User: What is the target, and where does the binder sit on it?

Advisor: It is bacterial cysteinyl-tRNA synthetase, or possibly one domain of it. The binder, a nanobody, sits mainly on a loop and strand at the C-terminal end of the chain. All structures and outcomes here are computed, and none comes from an experiment.

User: These are the starting sequences, each numbered sequentially rather than by an antibody scheme.

Target: MPDITEGDLTFEFPAEWAVSKLDGWSFYRNQFTNVGGGTKSVDIVASEPQGRCLWLIEVKDFRQRTREKVLPLAEEFALKVRDSLAVLAAARFNANDDDEKSFADKALRAHGLRIVLHLEQTARPSKLFPRAVDAADVLQRLKQITKPIDPHPVICSRSDLGRVRWLVK

Nanobody: QVQLVESGGGLVQAGGSLRLSCAASGSIFNIEMMGWYRQAPGKQRELVAAILSGGSTNYADSVKGRFTISRDNAKNTVYLQMNSLKPGDTAVYYCNLKQFKSVKQYDYWGQGTQVTVSS

Each variant is compared with the parent, the best design so far. What does K98N do?

Advisor: In CDR3, K98 hydrogen-bonds to the backbone of target G162 and rests against R163. Computed binding goes down with the replacement. Asparagine only grazes target R163 and R165, probably being too short to make that bond.

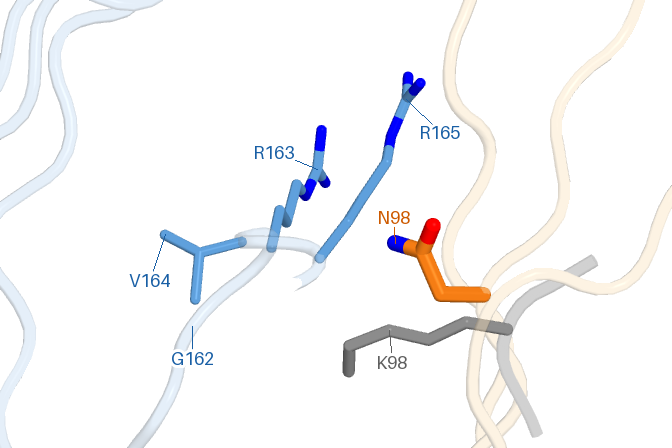
K98N beside target G162, R163, V164 and R165, with the old side chain gray, the new one orange and the target blue. These views use one predicted model apiece and draw its polar contacts as dashes; some don't hold up in repeat predictions, and the text doesn't count them.

User: And D107I?

Advisor: D107, also in CDR3, forms a salt bridge with target R163. Predicted binding stays about level. Isoleucine still lies against R163, and contacts gained elsewhere may offset those lost. The parent stays.

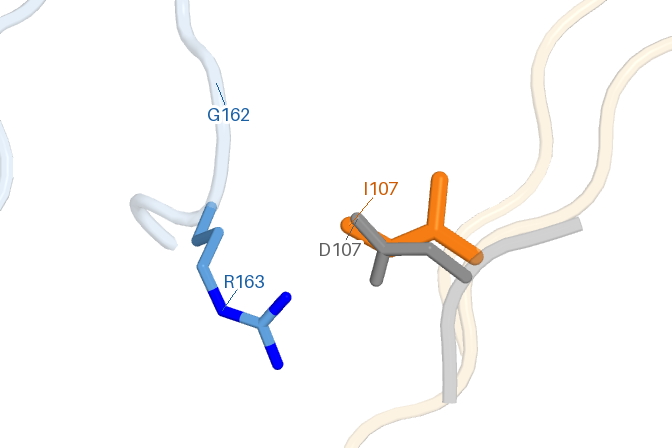
D107I with target G162 and R163.

User: What about D107T?

Advisor: This removes the same salt bridge, and computed binding drops sharply. No reliable pose emerges. Since isoleucine is tolerated, lost charge alone cannot explain it.

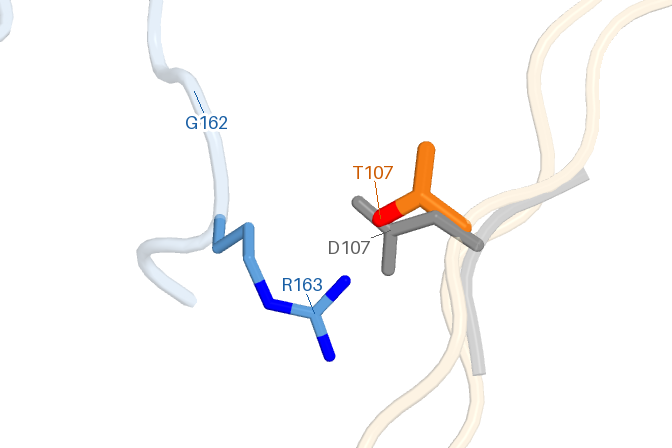
D107T overlaid on the parent's pose, with target G162 and R163.

User: How does T57G fare?

Advisor: T57, in CDR2, hydrogen-bonds through its backbone to target K169. The variant is predicted to bind more weakly. Glycine merely brushes target L167 and K169; its flexibility may loosen the backbone that makes the bond.

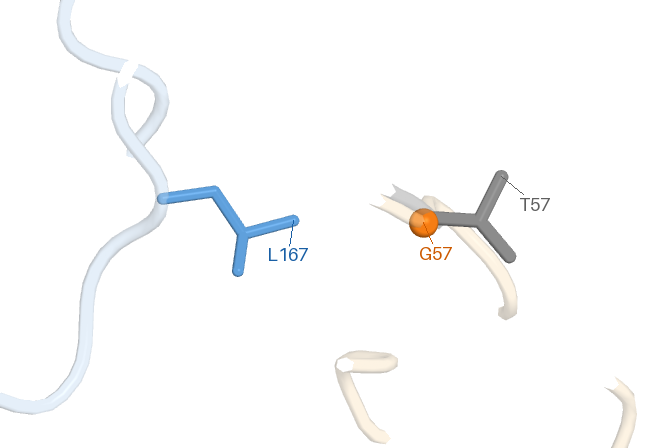
T57G with target L167.

User: What happens with K98R?

Advisor: It replaces the lysine that reaches target G162. Computed binding goes down steeply, with no dependable pose. The charge is preserved, so arginine's bulkier tip may be the obstacle.

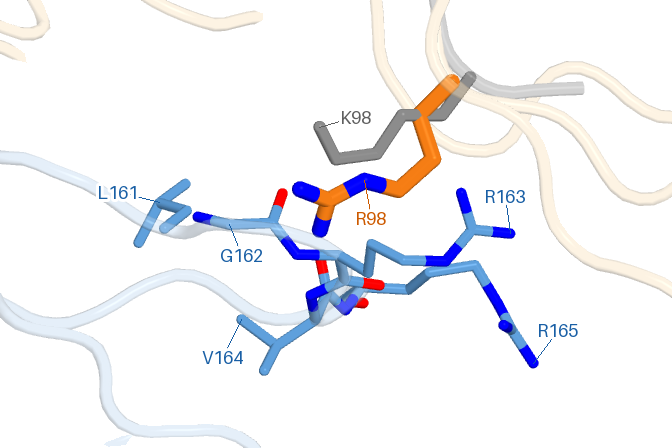
K98R overlaid on the parent's pose, with target L161 through R165.

User: And N58R?

Advisor: N58, in CDR2, lies against target L167 and K169 and hydrogen-bonds to the V168 backbone. The variant is predicted to bind far more weakly and has no trustworthy placement. A long positive side chain plausibly fits poorly beside K169.

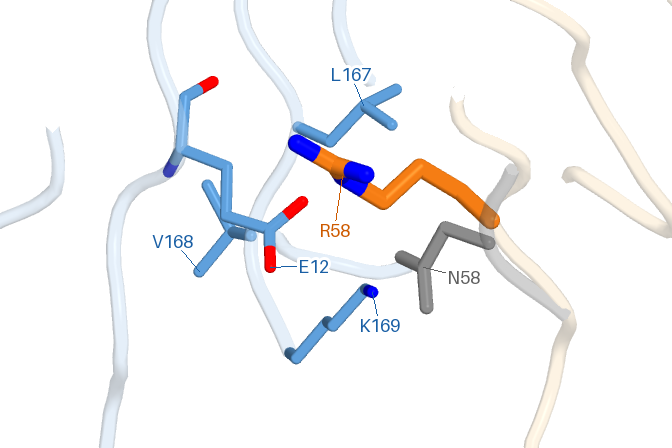
N58R overlaid on the parent's pose, with target E12, L167, V168 and K169.

User: What does Y106I do?

Advisor: Y106, in CDR3, hardly meets the target, just skimming R163. Computed binding falls heavily, and the pose becomes uncertain. Its contacts do not explain this; the tyrosine may support the loop's shape.

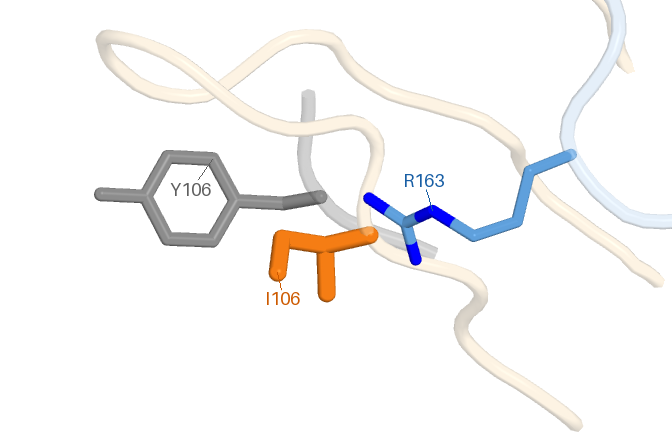
Y106I overlaid on the parent's pose, with target R163.

User: How about M33E?

Advisor: M33, in CDR1, nestles against target L161, R165 and W166. Predicted binding is much weaker, with no convincing pose. Burying a charge against leucine and tryptophan is probably costly, even with an arginine nearby.

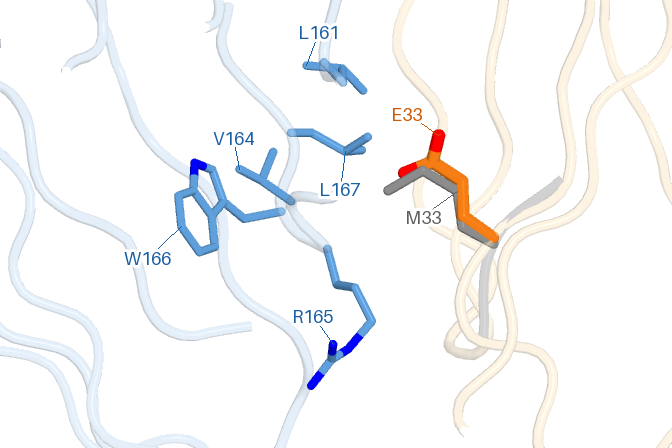
M33E overlaid on the parent's pose, with target L161 and V164 through L167.

User: And F100Q?

Advisor: F100, in CDR3, rests on target R52 and R165. Computed binding goes up a great deal, making this the parent. Glutamine stays against R52 and adds a hydrogen bond to it, although binder E32 loses its salt bridge there. A polar amide may suit this charged patch better than an aromatic ring.

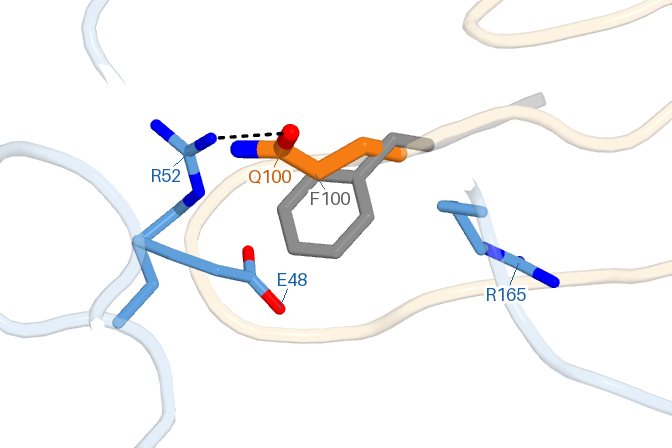
F100Q with target E48, R52 and R165.

User: What about K101E?

Advisor: K101, in CDR3, has no lasting contact with the target. The variant is predicted to bind more tightly and becomes the parent. Glutamate makes no stable contact either, so the gain may reflect longer-range attraction to this arginine-rich site.

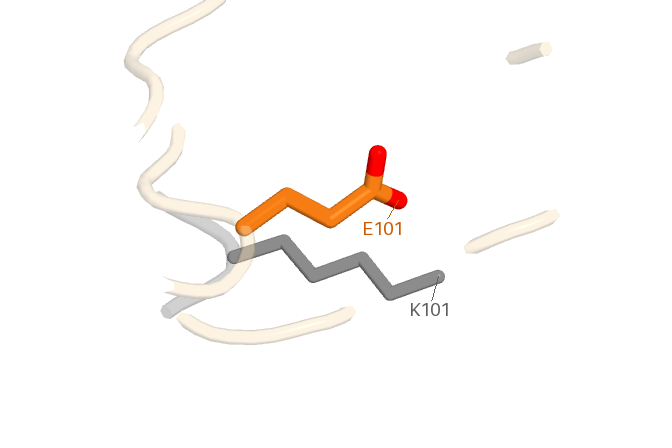
K101E, with no target residue close enough to draw.

User: How does Q100E compare?

Advisor: Q100 touches and hydrogen-bonds to target R52. Computed binding goes down, even though glutamate forms a salt bridge with that arginine. Repulsion from nearby target E48 may outweigh it.

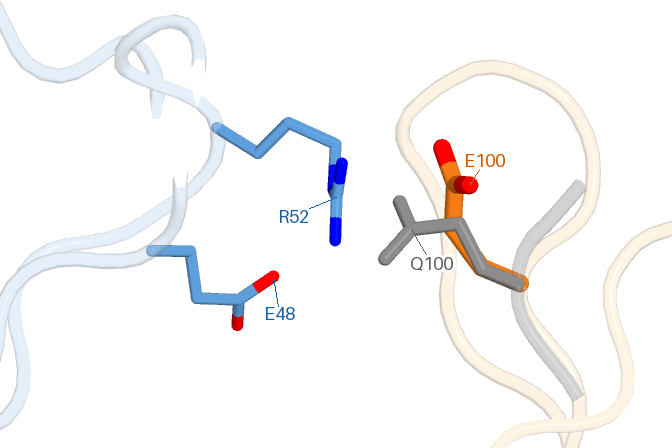
Q100E with target E48 and R52.

User: What does D107I do in this parent?

Advisor: Here D107 pairs with target R165. Predicted binding is essentially unchanged. Isoleucine leans on target R163, while binder K98 gains a hydrogen bond to the V164 backbone and no longer crowds the like-charged R165, which may compensate. Aspartate stays.

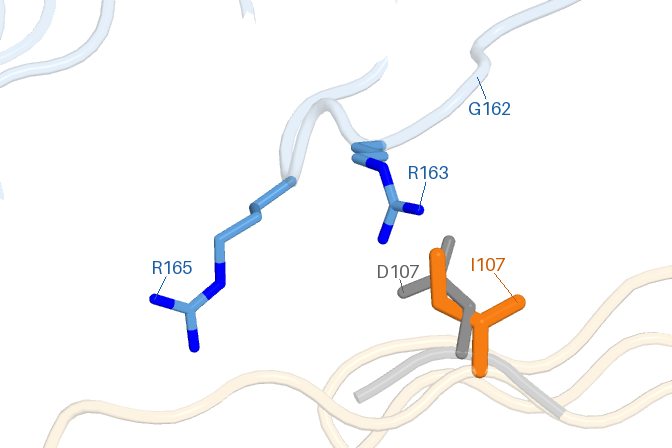
D107I with target G162, R163 and R165.

User: And K98Y?

Advisor: K98 still bonds to the target G162 backbone and now lies against R165, despite their like charges. The variant is predicted to bind much more weakly. The nanobody adopts a different pose, with tyrosine against target R124. Together, the replacements here suggest that lysine's reach and slim shape both matter.

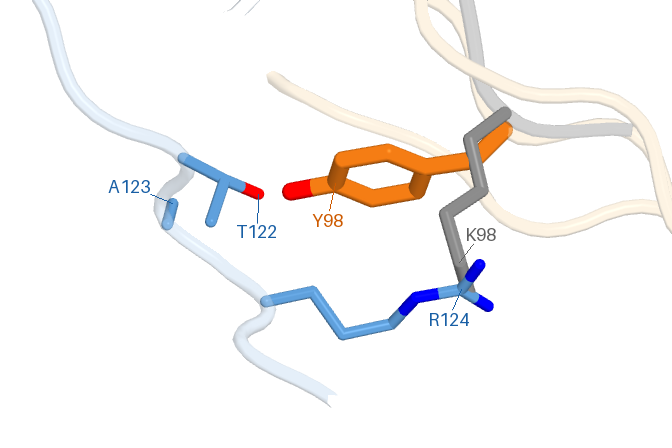
K98Y with the parent laid onto the new pose, beside target T122, A123 and R124.

User: What happens with Q105L?

Advisor: Q105, in CDR3, hydrogen-bonds to target E48 and touches R165. Computed binding goes up, and the replacement is carried forward. Leucine settles against target W55, R114, R163 and R165, with a backbone hydrogen bond to R163. The tryptophan and the arginines' carbon chains probably offer a nonpolar seat. Meanwhile, binder Q100 switches from target R52 to E48, V103 meets R52, and E32 regains its salt bridge.

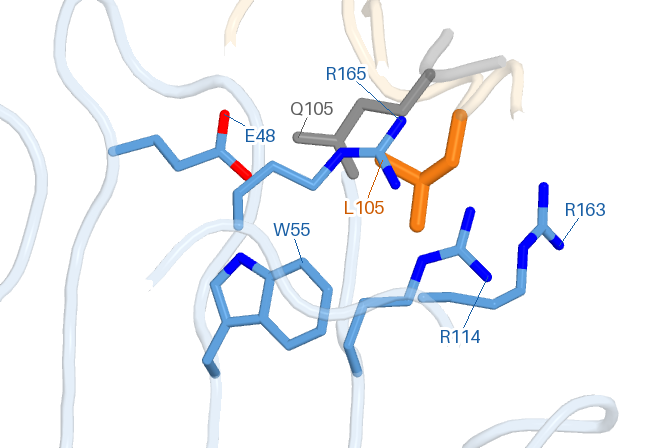
Q105L with target E48, W55, R114, R163 and R165.

User: And D107E?

Advisor: D107 still has its salt bridge to target R165. Predicted binding declines sharply. Glutamate only grazes target G162 and R163, and binder Y106 loses a backbone hydrogen bond to R165. The extra length may disturb the loop, though no simple rule covers all the replacements at this position.

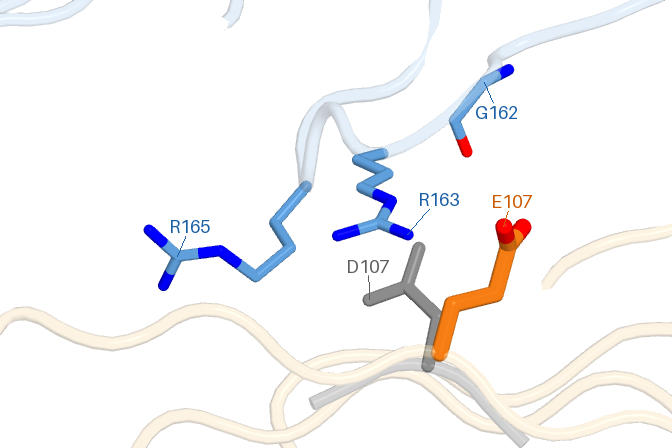
D107E with target G162, R163 and R165.

User: What does S56E do?

Advisor: S56, in CDR2, now makes only glancing contact with target M1, E12 and L167. Computed binding hardly moves, so serine stays. Glutamate rests against M1, apparently adding little at this edge of the interface.

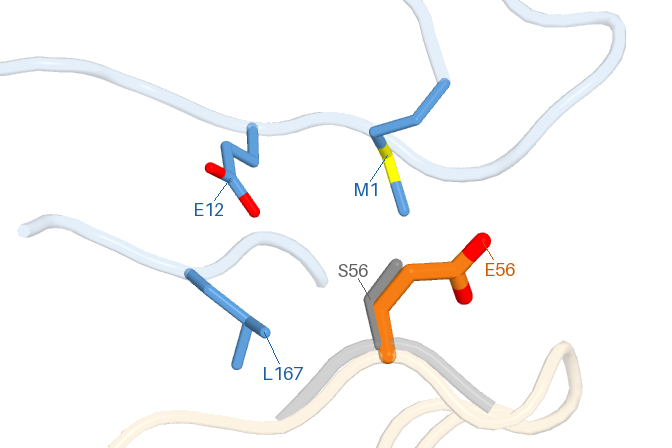
S56E with target M1, E12 and L167.

User: How about T57N?

Advisor: T57 retains its backbone hydrogen bond to target K169. The variant is predicted to bind about as well as the parent, which stays. Asparagine keeps the bond, suggesting that backbone shape matters more here than the particular side chain.

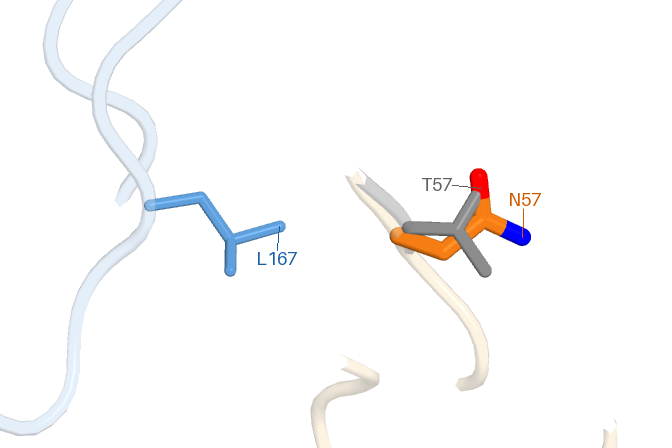
T57N with target L167.

User: And S56A?

Advisor: This replaces the serine that skims target M1, E12 and L167. Computed binding holds steady, and the parent remains. Alanine touches M1, and the hydroxyl seems dispensable.

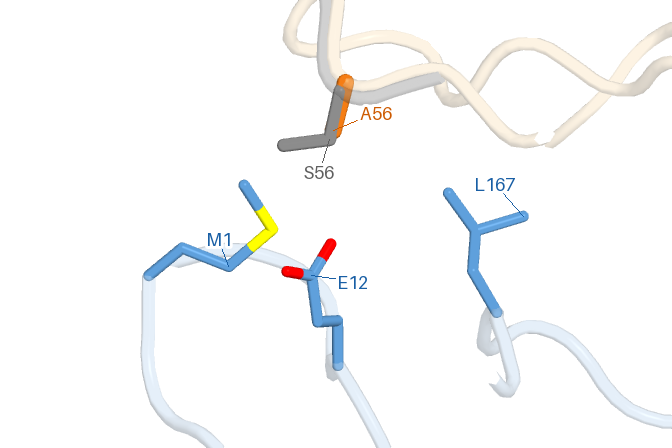
S56A with target M1, E12 and L167.

User: Which design is best overall?

Advisor: F100Q/K101E/Q105L, which is predicted to bind far more tightly than the start and has a confidently modelled interface.

Its sequence: QVQLVESGGGLVQAGGSLRLSCAASGSIFNIEMMGWYRQAPGKQRELVAAILSGGSTNYADSVKGRFTISRDNAKNTVYLQMNSLKPGDTAVYYCNLKQQESVKLYDYWGQGTQVTVSS

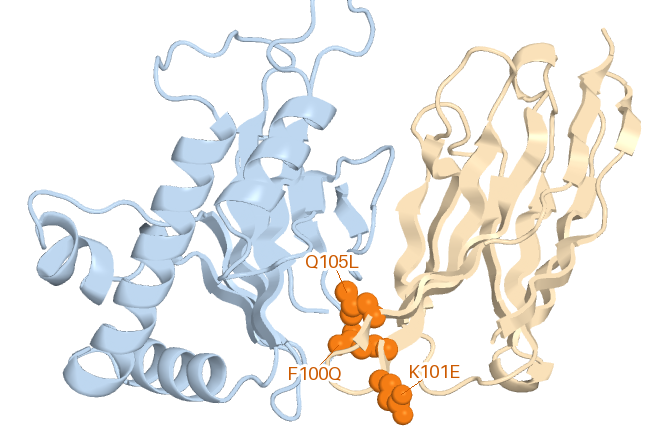
The final complex, with the target pale blue, the binder pale orange and the changed side chains as orange spheres.

User: So what does this target want from a binder?

Advisor: The predictions favor a binder that follows target R158 through K169, combining backbone hydrogen bonds with nonpolar contact. On the nanobody, that means methionine at 33 against the target's leucines and W166, asparagine at 58, and lysine at 98 reaching the G162 backbone. Framework residues Y37, L47 and D61 and CDR2's L52 also make contact, but are untested.

In CDR3, the predictions favor a neutral amide at 100, glutamate over lysine at 101, leucine at 105 beside target W55, and tyrosine at 106. Position 107 accepts aspartate, or isoleucine in the earlier parents. In CDR2, 56 is permissive, and 57 accepts threonine or asparagine.

They disfavor glutamate at 33, glycine at 57, arginine at 58, isoleucine at 106, threonine or glutamate at 107, and every replacement tried at 98. Although the site is rich in arginine, adding negative charge does not reliably raise computed binding, even when it makes a salt bridge, as at 100.